User: The target is a YqcC-like domain-containing protein from Gammaproteobacteria: MTLHDSVRDRLRAIEALLRETEHWQETAPDSSAFASDKPFCLDTLEPLEWLQWVLIPRMHQLLESGQPLPQNFAVAPYYEMALDQAHPVRESMLAELLLLDALFAGEQA

The starting binder is a nanobody: QLQLVESGGGLVQAGGSMRLSCAASRNIDSYLVGWHRQAPGKQRELVAKILLGSTRYADSVKGRFTISRDNTKNTVYLQMNSLKVEDTAVYYCAASGIFEGRPYWGQGTQVTVSS

Folding the sequences together gives this model.
């Protein structure tokens, strides 16, 4: 299994978790949420919205275009902060994001 | 790359206050920024962290320390009130960008609380 295949599998698992927990939106947020002057719209999108509307599409775009995947990628630390400790999806989503992050830890040799 | 420079440390009497600064060489608005400390002979521990509007604190400093940021100056602060001798340590700033996963660390600044 290639790194690209493994990344696709992790992205599909994250999507599946969002769907299973009823956090997958069928309609995009208002366009103003994407007009943020902050990098990657982290200040205008809810944490799980950012996964669906920014992370997942961006990673698929990189995979499909053949562009290099990011070096030193890590998203789980952000979600450890962004998801409230009582959030019902927190632990299962952090587990998935840690699996995604792990794919990037040993690829720079 | 990203450089972080801590400042504001020094000697302070117990019960006193001190503010640490972590100045970044470029915009860190979307970075996860943390203050850590290491006392002699002890493991480095997280003190406080901030991401956008969310903050978290170690139990040992809750109610006494406040982390904040000034995005116009690319600077994150740690306001330390009601200082105790146990707060004596080297304080380090760390910052992580979402696509730059390994944290960048500053050089540290010494805080010494005398009784």
């Amino acid at each position: 299994m290639t790194l690209h295949d493994s990344v696709r599998d992790r992205l599909r698992a994250i999507e599946a978790l969002l769907r299973e927990t009823e956090h997958w939106q069928e309609t995009a947020p208002d366009s103003s949420a994407f007009a943020s002057d902050k990098p990657f719209c982290l200040d205008t999108l809810e944490p799980l919205e950012w996964l669906q509307w920014v992370l997942i599409p961006r990673m698929h775009q990189l995979l499909e275009s053949g562009q290099p995947l990011p070096q030193n990628f890590a998203v789980a630390p952000y979600y450890e902060m962004a998801l409230d400790q009582a959030h019902p999806v927190r632990e299962s989503m952090l587990a998935e994001l840690l699996l995604l992050d792990a794919l990037f830890a040993g690829e720079q040799a | 790359q990203l450089q972080l420079v801590e400042s504001g440390g020094g000697l302070v009497q117990a019960g006193g206050s001190m503010r640490l600064s972590c100045a970044a060489s470029r915009n860190i608005d979307s970075y996860l920024v943390g203050w850590h400390r290491q006392a002699p002979g002890k493991q480095r521990e997280l003190v406080a962290k901030i991401l956008l509007g969310s903050t978290r604190y170690a139990d040992s400093v809750k109610g006494r320390f406040t982390i904040s940021r000034d995005n116009t100056k690319n600077t994150v602060y740690l306001q330390m009130n009601s200082l105790k001798v146990e707060d004596t340590a080297v304080y380090y700033c760390a910052a992580s960008g979402i696509f730059e996963g390994r944290p960048y660390w500053g050089q540290g600044t010494q805080v010494t609380v005398s009784s």

What does the site look like?

Reply: It draws mainly on target residues from K38 to W50 and from F73 to D84. Hydrophobic side chains such as F40, L42, W50, Y78 and M81 are mixed with the acidic D43, E46, E80 and D84. All structures and binding outcomes here are computational predictions, not measured results. Numbering runs sequentially along each chain, with no antibody scheme.

User: Call the best design so far the reference, and build each mutant from it. How does the binder mutation F99N fare?

Reply: F99N ranks worse, so the starting design remains the reference. In CDR3, F99 rests against target F40, P70 and F73. With asparagine, the model cannot place the binder reliably. A small polar amide is probably a poor substitute for a ring among these nonpolar residues.

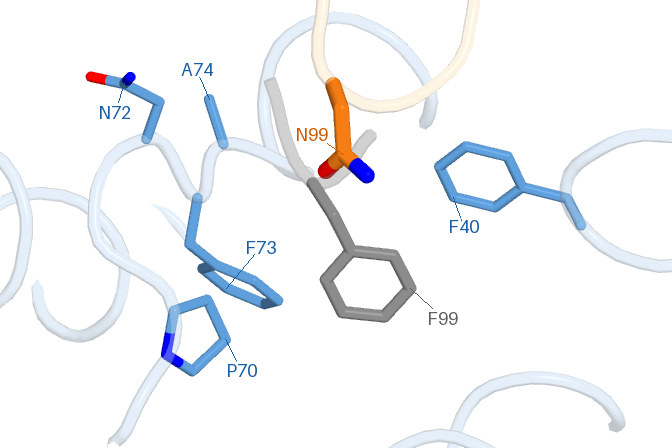
F99N near target F40, P70 and F73, with the old side chain gray, the new one orange and target residues blue. The close-ups each come from a single predicted structure, whose polar contacts are dashed; a bond that most other predictions lack is treated as absent in the text.

User: What about L51R, in CDR2?

Reply: L51R ranks better and becomes the reference. Leucine lies against target Y78 and M81. Arginine instead hydrogen-bonds to the backbone of target L42 and L45, forms a salt bridge with E46 and touches P47. Its reach and hydrogen-bond donors seem to suit this stretch.

The pose also shifts. Binder L32 trades target P77 for A82, binder K49 exchanges its salt bridge with target E80 for hydrogen bonds to the M81 and A82 backbone, and binder R56 leaves target M81.

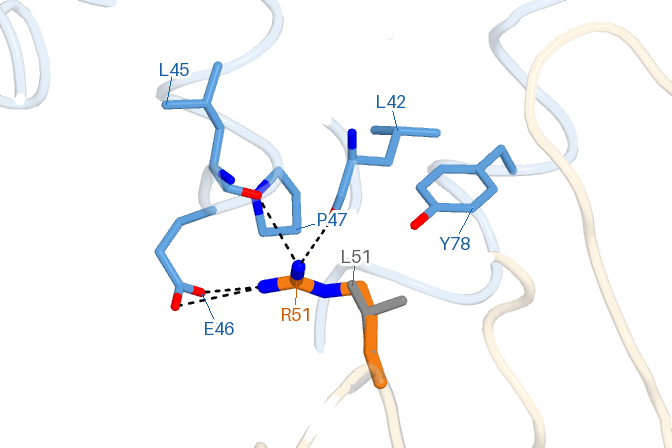
L51R, with the old binder laid onto the new pose, near target L42, L45, E46 and P47.

User: And L32I/S96A together?

Reply: L32I/S96A is superior by the score, and both mutations carry forward. In CDR1, I32 keeps leucine's contacts with target Y78, M81 and A82, while position 96 in CDR3 moves from target Y78 to M81. Binder A94 also meets M81, and binder R51 gains a hydrogen bond to target Y78. Closer nonpolar packing around M81 may help, though this mutant cannot divide the credit between the mutations.

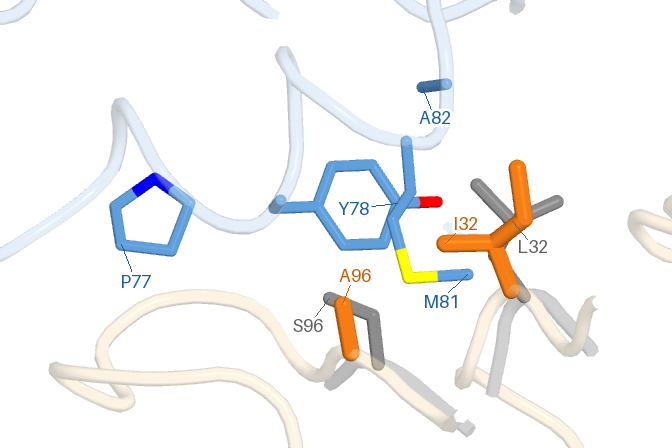
L32I/S96A beside target P77, Y78, M81 and A82.

User: What does R51E do?

Reply: R51E is far less likely to bind, by the model, and is dropped. Arginine hydrogen-bonds to target Y78 and the backbone of L42 and L45, whereas the mutant has no dependable pose. Glutamate cannot donate hydrogen bonds to backbone carbonyls, and nearby target E46 may repel it.

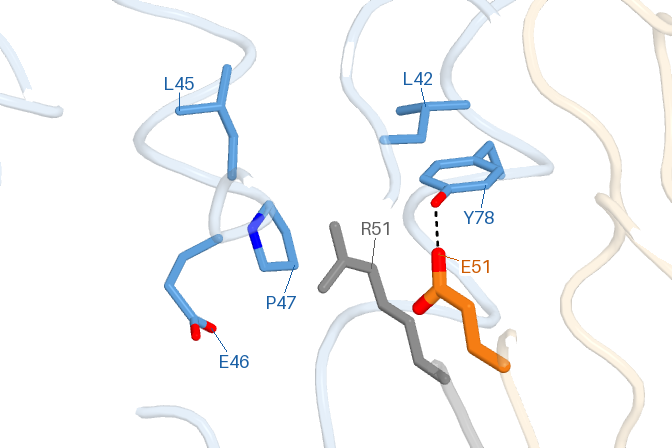
R51E with target L42, L45, E46 and Y78.

User: How does G101S compare?

Reply: G101S ranks better and is the new reference. Either residue at this CDR3 position only grazes target A74 and P77. Elsewhere, binder A94 loses target M81 and binder I98 loses target F40. These contacts do not explain the gain.

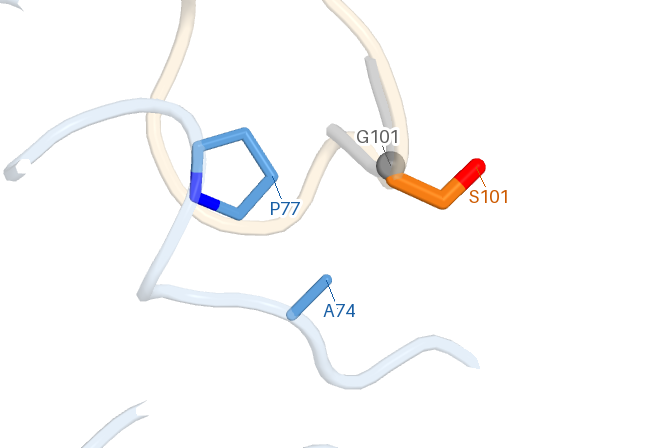
G101S next to target A74 and P77.

User: What happens with K49S?

Reply: K49S ranks about the same, so lysine stays. In CDR2, K49 hydrogen-bonds to the backbone of target M81 and A82 and forms a salt bridge with D84; serine bonds to and touches only M81. Binder S30, L46 and L52 pick up target P39, M81 and K38, respectively, while binder R51 loses its bond to target L45 and binder A96 leaves M81. The gains and losses may cancel.

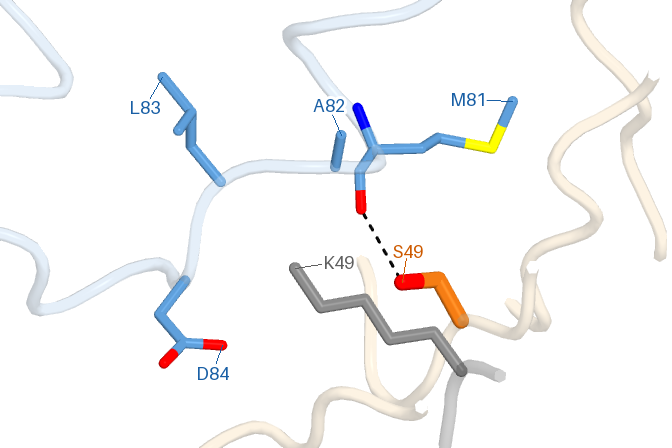
K49S alongside target M81, A82 and D84.

User: And I32L, restoring the original residue?

Reply: I32L is inferior by the score, and the reference keeps isoleucine. Both isomers touch target Y78, M81 and A82, and the mutant even adds contacts from binder L52 to target K38 and binder A96 to target Y78. This comparison isolates position 32, suggesting that isoleucine's branching fits better, although the contacts do not show how.

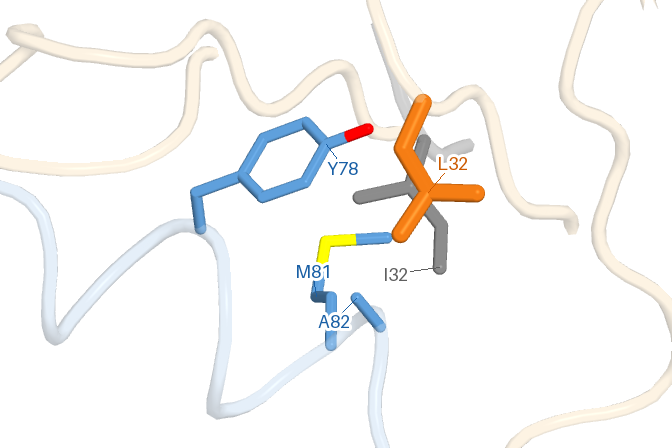
I32L against target Y78, M81 and A82.

User: What about the same exchange in CDR3, I98L?

Reply: I98L is about level by the score and is not adopted. Both side chains nestle against target L42, W50, V75 and Y78. This hydrophobic patch apparently accepts either shape, so a preference between isomers at one position need not transfer to another.

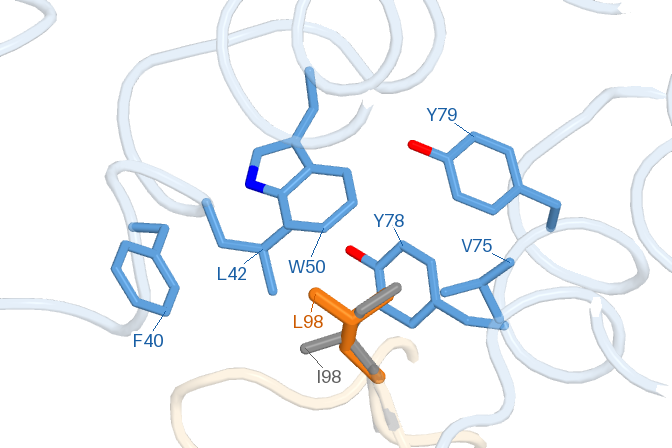
I98L among target L42, W50, V75 and Y78.

User: How does L52Y do?

Reply: By the model, L52Y is more likely to bind, and it becomes the reference. Leucine at this CDR2 position touches target D43, while tyrosine reaches L42 as well. The broader ring plausibly covers more surface. The gain comes even though binder D29 loses its salt bridge with target K38.

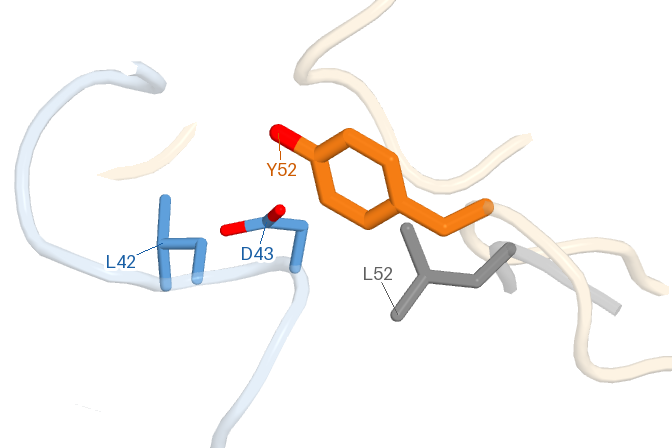
L52Y beside target L42 and D43.

User: What is the result for I98T?

Reply: I98T ranks far worse, so isoleucine remains. Threonine retains target L42 and Y78 but loses W50 and V75, and a new backbone hydrogen bond between binder E100 and target A74 does not make up the difference. Since leucine is tolerated, the position seems to need nonpolar bulk, which the smaller, polar threonine lacks.

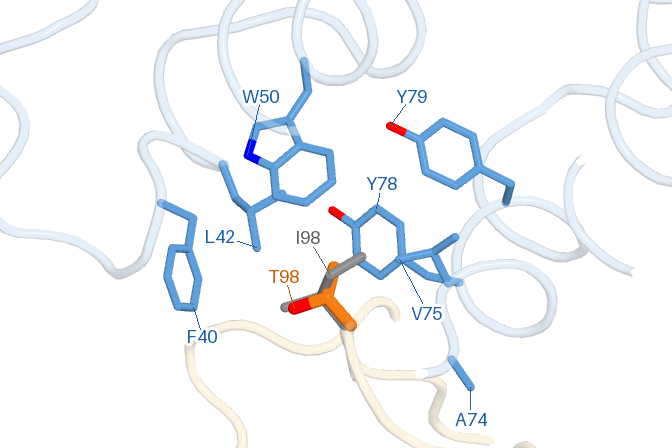
I98T with target L42, W50, A74, V75 and Y78.

User: And R51T?

Reply: R51T is inferior by the score and is set aside. Arginine bonds to the backbone of target L42 and L45 and leans on P47; threonine, probably too short, makes no lasting contact. Binder Y52 also loses target L42, although binder S30 picks it up and binder D29 regains its salt bridge with target K38.

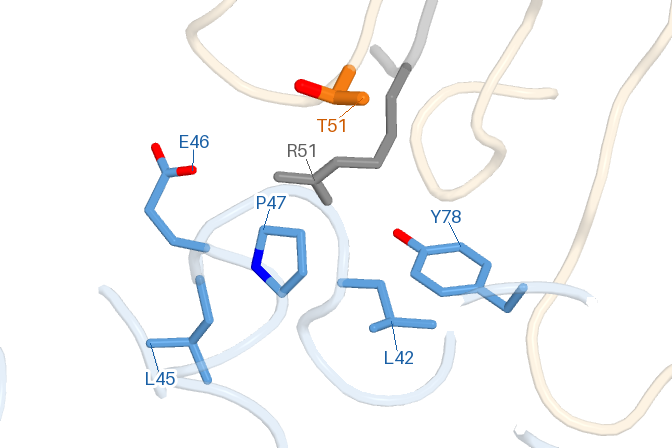
R51T near target L42, L45 and P47.

User: Where does S101T land?

Reply: S101T roughly ties with the reference, which keeps serine. Serine brushes target A74 and P77, whereas threonine settles against A74. The extra methyl group seems to add little at this lightly engaged position.

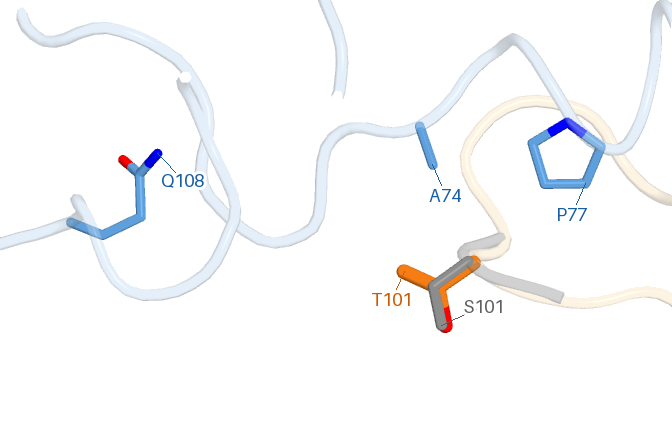
S101T with target A74, P77 and Q108.

User: What about F99T?

Reply: F99T is less likely to bind, by the model, so phenylalanine stays. In the reference, its ring contacts target F40, W50, F73 and V75. Threonine keeps only F73 and the backbone hydrogen bond with A74. Binder I98 also loses target V75, while binder E100 gains a backbone bond to A74. Together with F99N, this suggests that the large hydrophobic ring supplies something backbone pairing cannot replace.

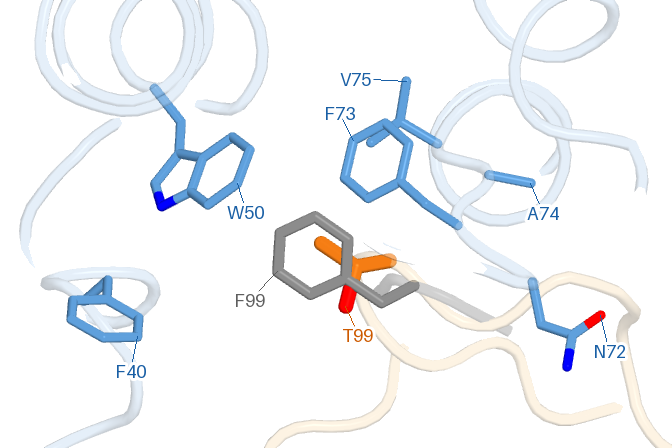
F99T among target F40, W50, F73, A74 and V75.

User: How does P103I fare?

Reply: P103I ranks better and is carried forward. Proline at this CDR3 position hardly reaches target P77, but isoleucine lies against P77, E80 and M81. The likely benefit is a wider area of packing along that target helix.

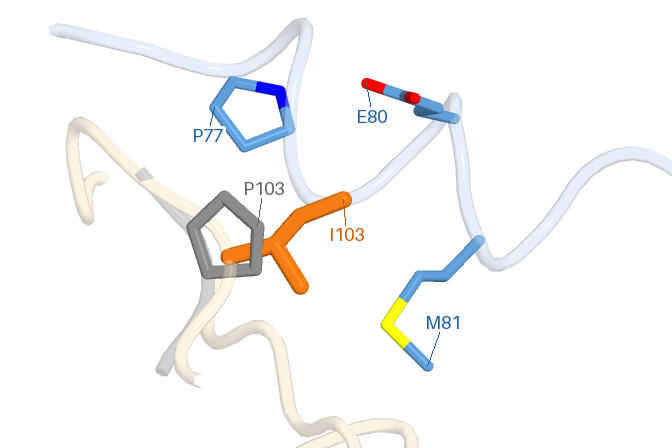
P103I against target P77, E80 and M81.

User: What does I32R do?

Reply: I32R is far inferior by the score, leaving the reference unchanged. Isoleucine fits against target Y78, M81 and A82, and with arginine the model finds no convincing arrangement of the complex. A long, charged side chain is probably hard to accommodate in a nonpolar spot where even leucine falls short.

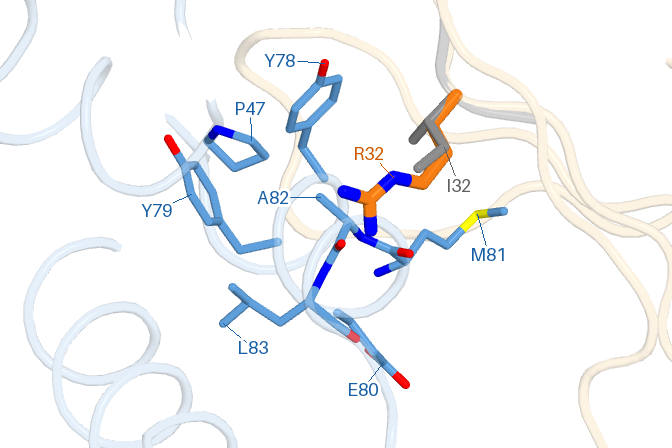
I32R, laid onto the earlier design's pose, near target Y78, M81 and A82.

User: And Y52W?

Reply: Y52W is about as likely to bind, by the model, and tyrosine is retained. Tryptophan preserves the contacts with target L42 and D43, adds K38 and hydrogen-bonds to the L42 backbone. The additions bring no clear advantage, perhaps because tyrosine already covers the useful surface.

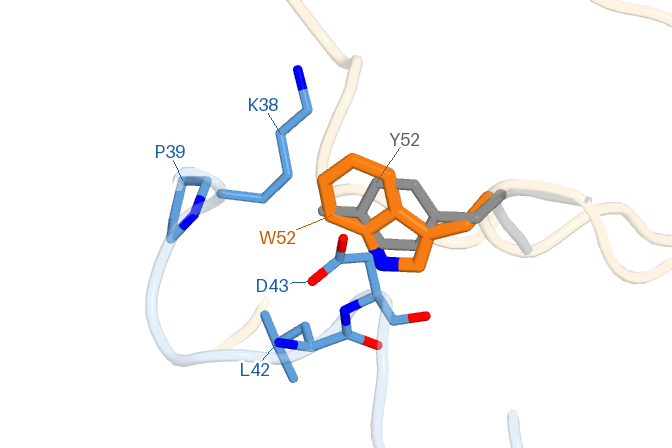
Y52W beside target K38, L42 and D43.

User: How does R51T compare now that the binder carries I103?

Reply: R51T again ranks worse, and arginine stays. The hydrogen bonds to target Y78 and the L42 and L45 backbone disappear, as does the P47 contact. Threonine finds no stable partner, though binder Y52 gains target K38. The preference for arginine thus holds in both backgrounds.

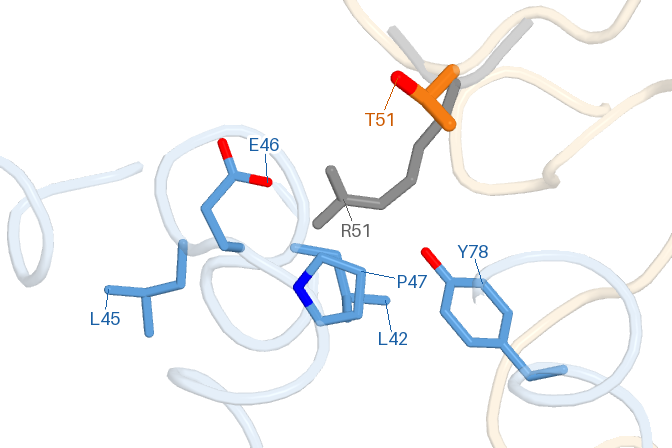
R51T with target L42, L45, P47 and Y78.

User: What about V33A/R56G?

Reply: V33A/R56G ranks about the same, and neither mutation is kept. In CDR1, valine and alanine alike only skim target M81. In CDR2, glycine removes R56's salt bridge with target D84 and offers no steady replacement. That bridge may be dispensable, though the paired mutations could mask each other's effects.

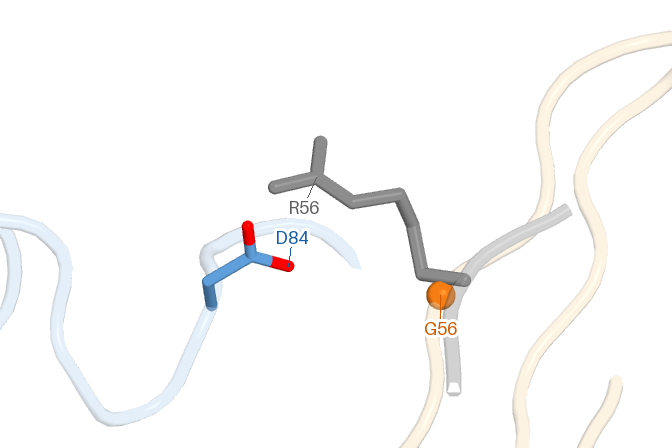
R56G near target D84.

User: Which design is best overall?

Reply: It is the reference carrying L32I/L51R/L52Y/S96A/G101S/P103I, which ranks far better than the start and has a confidently predicted interface. Its sequence is: QLQLVESGGGLVQAGGSMRLSCAASRNIDSYIVGWHRQAPGKQRELVAKIRYGSTRYADSVKGRFTISRDNTKNTVYLQMNSLKVEDTAVYYCAAAGIFESRIYWGQGTQVTVSS

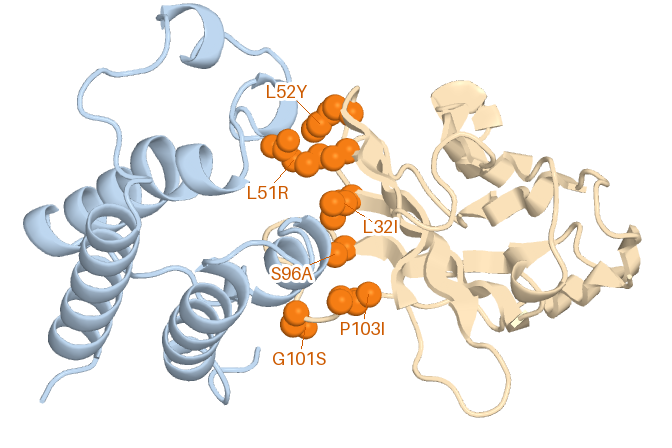
The whole final complex, with the target pale blue, the binder pale orange and side chains that differ from the start as orange spheres.

User: What does this target want from a binder?

Reply: The predictions favor a hydrophobic core supplied by CDR3. Binder position 98 takes isoleucine or leucine against target L42, W50, V75 and Y78, and position 99 takes phenylalanine against target F40, W50, F73 and V75, with its backbone paired to A74. Around target M81, they favor isoleucine at binder positions 32 and 103. Binder A94 and A96 also sit there, though their separate contributions are unknown.

In CDR2, the model prefers arginine at 51, long enough to donate hydrogen bonds to the backbone of target L42 and L45, and tyrosine or tryptophan at 52, over target L42 and D43. Serine or threonine suits binder position 101, for unclear reasons. The salt bridges from binder K49 and R56 to target D84 each appear less important, but no mutant removes both.

The predictions argue against small polar residues at binder positions 98 and 99, glutamate or threonine at 51, and arginine or even leucine at 32. The largest predicted penalties come from putting a charge at 32, reversing the charge at 51 and giving up nonpolar bulk at 98.